The target is an NTP pyrophosphohydrolase MazG-like domain-containing protein, or one domain of it: MNIREFQQMIRDIYFHRDSQRGLERTFLWFVEEVGELSEALRKGKKEDIEEEFADVFAWLVSLANLAGVDLEKAALKKYPNKCPYCGKNPCECKKE

The starting binder is an antibody Fv: VH: EVKLEESGGGLVQPGGSMKLSCAASGFTFSQRAMDWVRQSPEKGLEWVAEIAGIYSNYAIHYAESVKGRFTVSRDDSKSSVYLQMNSLRAEDTGIYYCSGLLSKYWGQGTLVTVSA VL: QVVLTQSPGIMSASPGEKVTITCSASSSVKLMYWFQQKPGTSPKLWIYSTSNLASGVPARFRGSGSGTSYSLTISRMEAEDAATYYCQQLLYLPLTFGGGTKLEIK

Folding the sequences together gives this model.
Amino acid sequence: MNIREFQQMIRDIYFHRDSQRGLERTFLWFVEEVGELSEALRKGKKEDIEEEFADVFAWLVSLANLAGVDLEKAALKKYPNKCPYCGKNPCECKKE
Amino acid sequence: EVKLEESGGGLVQPGGSMKLSCAASGFTFSQRAMDWVRQSPEKGLEWVAEIAGIYSNYAIHYAESVKGRFTVSRDDSKSSVYLQMNSLRAEDTGIYYCSGLLSKYWGQGTLVTVSA
Amino acid sequence: QVVLTQSPGIMSASPGEKVTITCSASSSVKLMYWFQQKPGTSPKLWIYSTSNLASGVPARFRGSGSGTSYSLTISRMEAEDAATYYCQQLLYLPLTFGGGTKLEIK
């Protein structure tokens, strides 16, 4: 399953709810879910970490649907198997 | 530069109607939710209504106190949001603001006075 | 509905004093927003997402809190800080505001 297929799956499951909540409130819930991931990383329980990563990814994908963004296309446009700033893979930027 | 400007307020009798407008500029209006918020000395700041952007299917929500009496709408071609207020009551008196971008921007407000 | 309770309702502070305004939520809201309003003007976003200062807000302001308890702090009161401050939650419908705290300069 690729990113585009996952994005369509999330749209099929949740868009009717997400559209009622709207872009702005869905963004606030995404920020909250990132906080949940941060807490799971601090506690270190593997199962919780995996679940929070999945949740964060699903919320990000829902946001993309509410913003009209094709995530796979946007990501590959900026990161075409090389650093977007130096053009190298691996990256050779000198910033520490 | 984001700008919001409300208009259409004034004096109205109880039971009357009034339509407020808010003209917006400086952002991609069609993609963003817009809110109406009112302020009075008695109740302070009170959220009234919200209309979402195009990718959220223009979903609409109302405060319980105005549901059935007020209608929020938008015209993306004019970058404008509207509030049609019907069956007005004295408690609807206040300054009405439009706000957007997660309450980052507010207009200057338009006064609505509901009085016999 | 999430009820936001601000405390105190009114307070006075001398120049240079530390000021703390609190906002208590009836249930967890995760993030808090703060507005400054001066007479005859619309509210201005002052602090967003609990702790981030809006553009142009002096560094003497700080936001903090989590869950149901949030605060706005001014490390050293200045005359221009006299205003009414409101908290807001944006996570749950209906959107709700605190009742306001009027901050006066002595």
């Amino acid at each position: 399953m690729n990113i585009r297929e996952f994005q369509q799956m999330i749209r099929d499951i949740y868009f009717h709810r997400d559209s009622q909540r709207g872009l702005e409130r869905t963004f606030l819930w995404f920020v909250e879910e990132v906080g949940e991931l941060s807490e799971a990383l601090r506690k270190g329980k593997k199962e919780d970490i995996e679940e929070e990563f999945a949740d964060v990814f699903a919320w990000l994908v829902s946001l993309a649907n509410l913003a009209g963004v094709d995530l796979e296309k946007a990501a590959l446009k900026k990161y075409p198997n090389k650093c977007p700033y130096c053009g190298k893979n691996p990256c050779e930027c000198k910033k520490e | 530069e984001v700008k919001l400007e409300e208009s259409g307020g004034g004096l109205v009798q109880p039971g009357g109607s009034m339509k407020l407008s808010c003209a917006a500029s400086g952002f991609t209006f069609s993609q963003r939710a817009m809110d109406w918020v009112r302020q009075s000395p008695e109740k302070g700041l009170e959220w009234v209504a919200e209309i979402a952007g195009i990718y959220s299917n223009y979903a609409i929500h109302y405060a319980e106190s105005v549901k059935g009496r007020f209608t929020v709408s938008r015209d993306d071609s004019k970058s404008s949001v509207y509030l049609q207020m019907n069956s007005l009551r004295a408690e609807d008196t206040g300054i009405y603001y439009c706000s957007g971008l997660l309450s980052k921007y507010w207009g200057q407000g338009t006064l609505v006075t509901v009085s016999a | 509905q999430v009820v936001l309770t601000q405390s105190p309702g009114i307070m006075s502070a001398s120049p240079g004093e530390k000021v703390t305004i609190t906002c208590s939520a009836s249930s967890s809201v995760k993030l808090m927003y703060w507005f400054q309003q001066k007479p005859g003007t619309s509210p201005k976003l002052w602090i967003y997402s609990t702790s981030n200062l809006a553009s142009g807000v002096p560094a003497r302001f700080r936001g903090s809190g989590s869950g149901t308890s949030y605060s706005l702090t001014i490390s050293r009161m200045e005359a221009e800080d006299a205003a009414t401050y409101y908290c807001q939650q944006l996570l749950y419908l209906p959107l709700t505001f605190g009742g306001g705290t009027k901050l006066e300069i002595k």

The site on the target is mostly helical, taking in F15, S19, Q20, L23 to R25, F27 to W29, V31, E32 and N65 to A67, with G22 and G68 in loops. Antibody residues are numbered sequentially along each chain, heavy or light. All structures here are computed, as is every verdict on whether binding rises, falls or holds. Each mutant is compared with the parent sequence, the best design so far. The starting antibody has no reliable modelled position on the target, so its contacts are unknown.

Heavy A33S adds a hydroxyl to a small side chain in CDR-H1. Can you predict the direction in which it shifts affinity?

Result: Downward; affinity likely drops. The mutant cannot be placed reliably either, so contacts offer no explanation. Alanine stays.

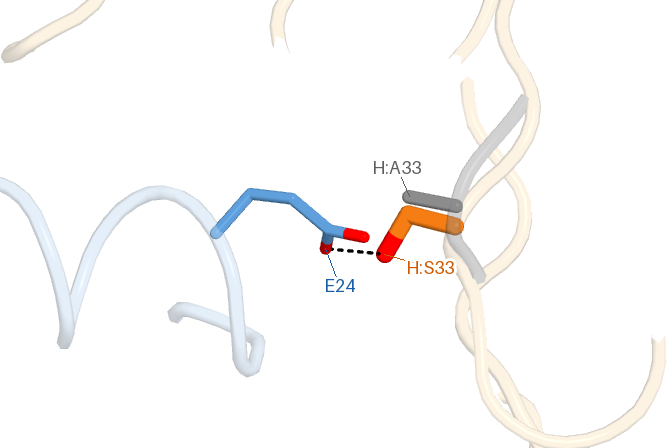
Heavy A33S is shown with target E24; in close-ups the old side chain is gray, the new one orange and the target's residues blue. Dashes in these pictures mark polar contacts in a single prediction; the text follows the consensus of the predictions, so the two can differ.

Light Y92G strips an aromatic side chain from CDR-L3. Which direction does predicted binding move?

Result: Downward, and tyrosine stays. Glycine offers less surface and may loosen the loop, but without a dependable pose that is only a guess.

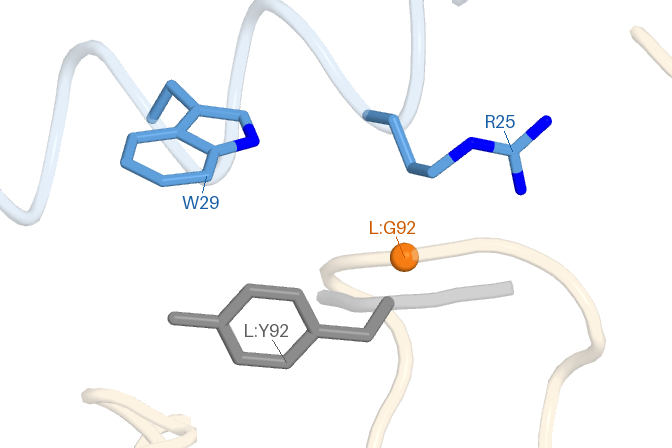
Light Y92G is shown with target R25 and W29.

What's the likely effect of light L31V, which shortens a hydrophobic side chain in CDR-L1?

Result: Likely no real change. The binding position remains uncertain, and the parent sequence keeps leucine.

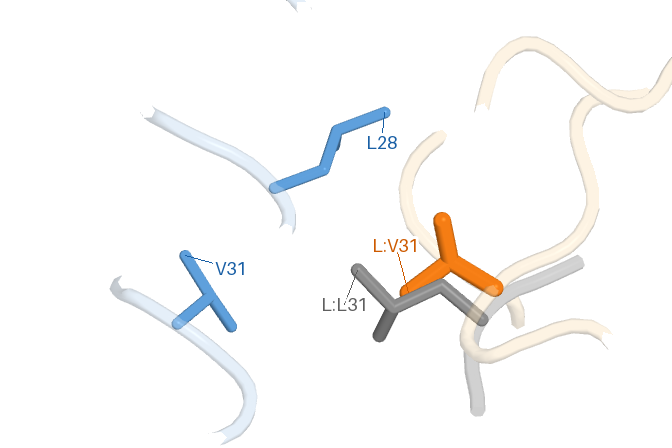
Light L31V is shown with target L28 and V31.

Heavy E50Y trades a negative charge in CDR-H2 for an aromatic ring. Which way would you predict affinity shifts?

Result: Downward; affinity likely drops, so glutamate stays. The lost charge or added bulk could matter, but there are no trustworthy contacts to check.

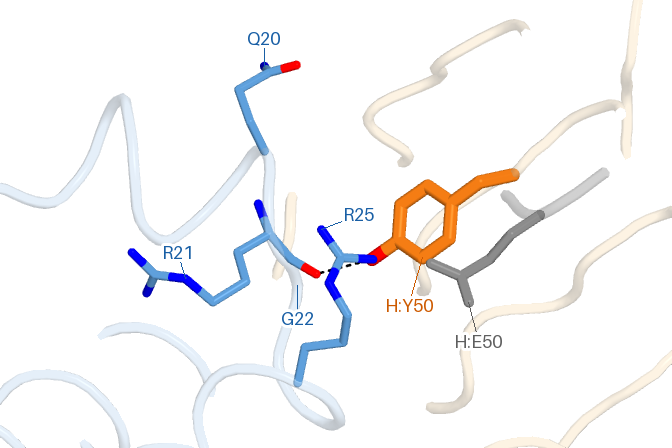
Heavy E50Y is shown with target Q20, R21, G22 and R25.

Which direction does modelled binding move with heavy S56A, which removes a hydroxyl from CDR-H2?

Result: Downward, and serine stays. With the complex still ill defined, the cause is unclear.

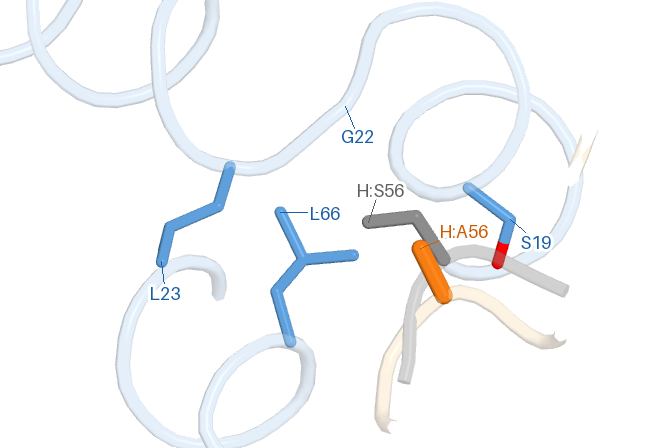
Heavy S56A is shown with target S19, G22, L23 and L66.

Light L91M replaces a branched CDR-L3 side chain, whose contacts are unknown, with a longer, more flexible one. What's the likely effect?

Result: Likely a gain in binding, and a credible pose emerges. Light M91 rests against target L28 and W29, and its backbone forms a hydrogen bond with that tryptophan. Methionine may mould itself to this hydrophobic patch more easily than leucine does. The edit joins the parent sequence.

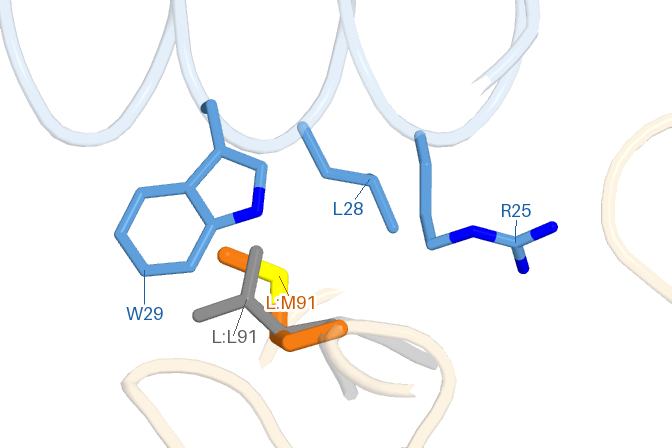
Light L91M is shown with target R25, L28 and W29.

In this parent sequence, heavy S56 forms a hydrogen bond with the backbone of target L23. In which direction do you predict heavy S56A shifts affinity now?

Result: Neither direction; affinity is likely unchanged. Alanine gives up the hydrogen bond but sits against target S19, which may compensate. Serine is retained. The same edit fared worse earlier, a reminder that an outcome can depend on the rest of the sequence.

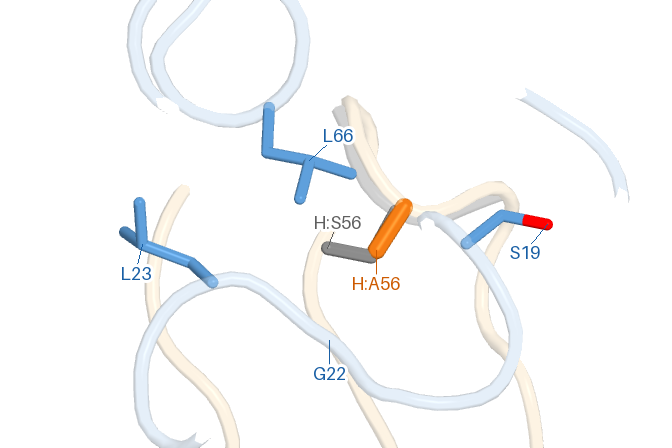
Heavy S56A is shown with target S19, G22, L23 and L66.

Heavy Y55W + heavy S56Q enlarges two CDR-H2 neighbours. The tyrosine lies against target L66, A67 and G68, while the serine bonds to the backbone of target L23. Which direction does predicted binding move?

Result: Downward, and the pose becomes unreliable. The larger side chains may crowd this edge of the site, though neither can be singled out. Both edits are dropped.

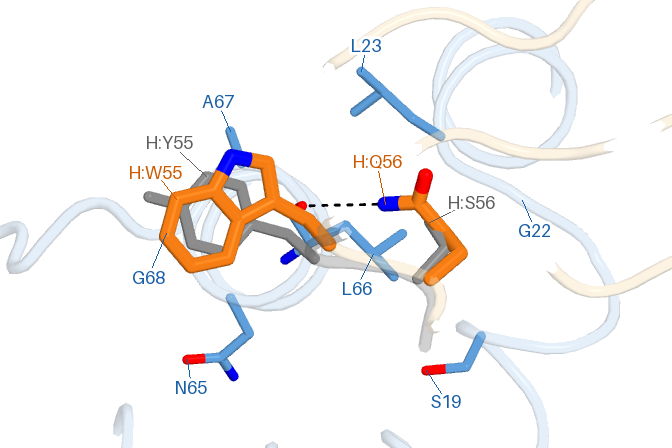
Heavy Y55W + heavy S56Q is shown with target S19, G22, L23 and N65 to G68.

Heavy R32, in CDR-H1, lies against target E24 and forms a salt bridge with it. What's the likely effect of heavy R32E?

Result: Likely a large loss in binding, with no dependable pose left. The reversal presumably turns attraction into repulsion between two glutamates. Arginine stays.

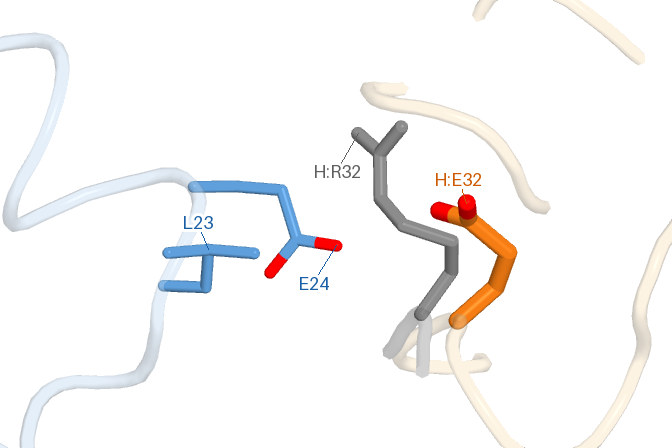
Heavy R32E is shown with target L23 and E24.

Heavy Q31 only grazes target L23, while light M91 contacts target L28 and W29. Can you predict how heavy Q31W + light M91Q shifts affinity?

Result: Sharply downward; affinity likely drops a long way, and the mutant cannot be placed with confidence. A polar amide may suit the hydrophobic patch poorly, or the tryptophan may not fit in CDR-H1. The pair cannot separate these explanations, and neither edit is kept.

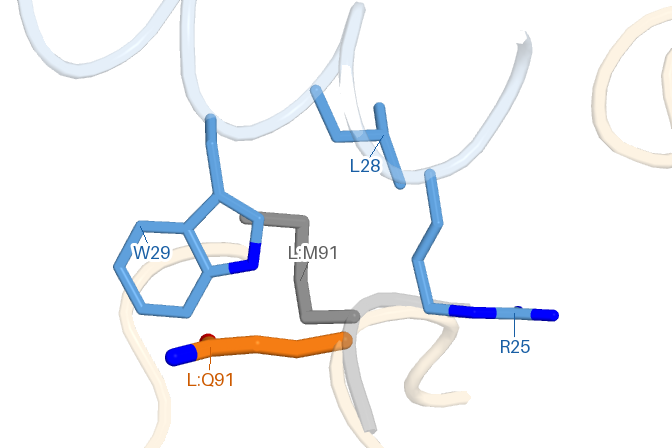
Light M91Q is shown with target R25, L28 and W29.

Heavy R32Y + heavy S56D changes the arginine paired with target E24 and the serine bonded to the backbone of target L23. Which direction does modelled binding move?

Result: Far downward, again without a reliable pose. Tyrosine cannot form a salt bridge, which fits the idea that heavy position 32 needs a positive charge, but the new aspartate could also be responsible. Both edits are discarded.

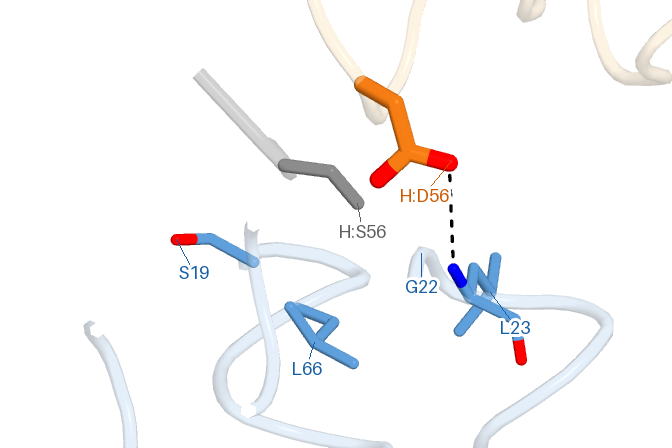
Heavy S56D is shown with target S19, G22, L23 and L66.

Heavy E50 forms a salt bridge with target R25. What's the likely effect of heavy E50R?

Result: Likely a large loss in binding, and the pose is no longer credible. Two arginines would be expected to repel. Tyrosine also fared worse here, so the common cause is plausibly the missing negative charge. Glutamate stays.

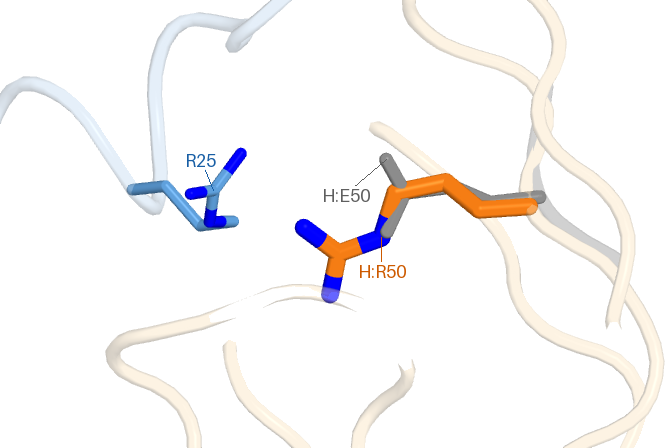
Heavy E50R is shown with target R25.

Light L31 just brushes target L28. In which direction would you predict light L31F shifts affinity?

Result: Upward; affinity likely rises. The ring settles against target L28 and V31. It appears to reach hydrophobic surface that leucine largely misses, which would also fit the earlier finding that a shorter valine changed little. The parent sequence takes on light F31.

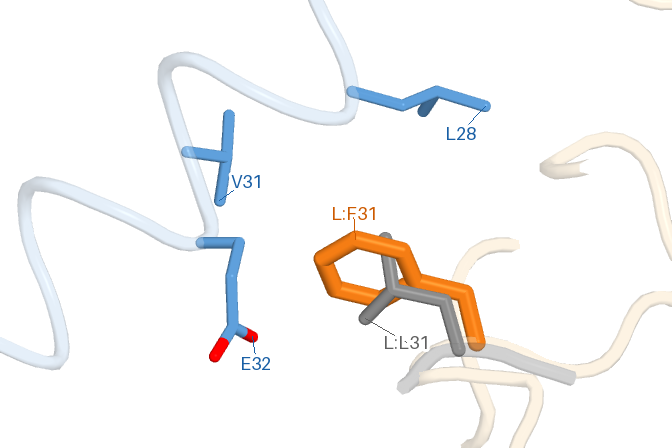
Light L31F is shown with target L28, V31 and E32.

Light L90, in CDR-L3, makes only glancing contact with target R25 and L28. Which direction does predicted binding move with light L90Y?

Result: Upward. Tyrosine lies against target E24, R25 and L28, and elsewhere heavy R32 gains contact with target L23. A flat ring with a polar tip seems well suited to a spot where hydrophobic surface meets charged side chains. This edit is carried forward.

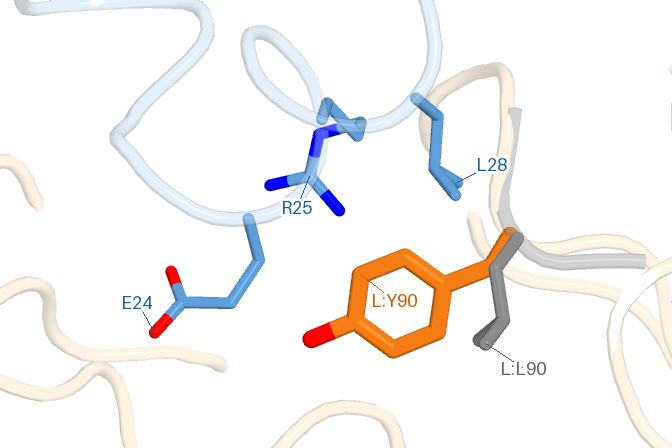
Light L90Y is shown with target E24, R25 and L28.

Heavy A52, in CDR-H2, has no persistent contact with the target, and light Y33, in CDR-L1, skims target L28. What's the likely effect of heavy A52G + light Y33F?

Result: Likely a gain in binding. Light F33 sits more fully against target L28, while heavy G52 still makes no lasting contact. Losing the hydroxyl may suit the ring to its hydrophobic neighbour, but glycine could also help by letting its loop adjust, so the credit belongs to the pair. Both enter the parent sequence.

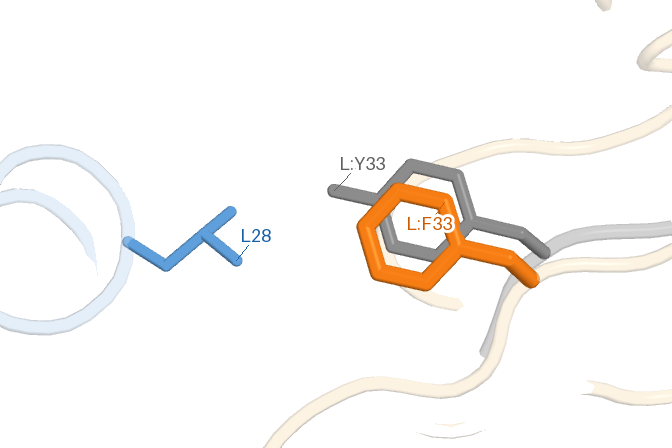
Light Y33F is shown with target L28.

Light Y90 rests on target E24, R25 and L28. Can you predict the direction in which light Y90W shifts affinity?

Result: Downward; affinity likely drops. Tryptophan keeps contact with target E24 and R25 but loses target L28. With leucine apparently too small and tryptophan perhaps too bulky to sit the same way, tyrosine looks the best fit of those tried, and it stays.

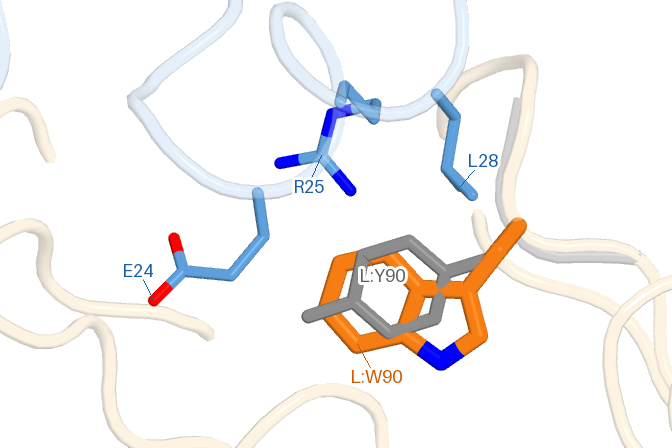
Light Y90W is shown with target E24, R25 and L28.

The best design overall carries heavy A52G + light L31F + light Y33F + light L90Y + light L91M: VH: EVKLEESGGGLVQPGGSMKLSCAASGFTFSQRAMDWVRQSPEKGLEWVAEIGGIYSNYAIHYAESVKGRFTVSRDDSKSSVYLQMNSLRAEDTGIYYCSGLLSKYWGQGTLVTVSA VL: QVVLTQSPGIMSASPGEKVTITCSASSSVKFMFWFQQKPGTSPKLWIYSTSNLASGVPARFRGSGSGTSYSLTISRMEAEDAATYYCQQYMYLPLTFGGGTKLEIK

It is predicted to bind far better than the starting antibody, although confidence in its modelled interface is only moderate.

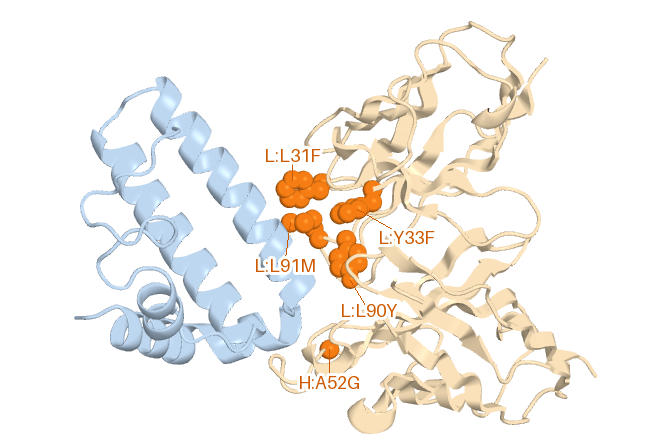
The whole final complex is shown with the target pale blue, the binder pale orange and the side chains that differ from the start as orange spheres.

The predictions favor a binder that covers the hydrophobic patch at target L28, W29 and V31 with well-fitted side chains. That means phenylalanine at light 31, flexible methionine at light 91 and tyrosine at light 90, with phenylalanine at light 33 supported only alongside glycine at heavy 52. Around these, light Y92 meets target W29, light K30 meets target W29 and E32, light L93 meets target R25, and heavy L102 meets target E24 and L28.

Beside that patch, the predictions favor complementary charges: arginine at heavy 32 for target E24, which also bonds to the backbone of heavy A33, and glutamate at heavy 50 for target R25. The heavy chain completes the interface with its Y55 against target L66 to G68, its N57 against target F15, and its A59 and H61 at target Q20.

What the predictions argue against most clearly is reversing either charge. They also discourage tyrosine at heavy 50, serine at heavy 33, glycine at light 92, tryptophan at light 90 and enlarging heavy 55 and 56 together. Added bulk seems to pay where it improves contact with target L28 and its neighbours while leaving both salt bridges intact.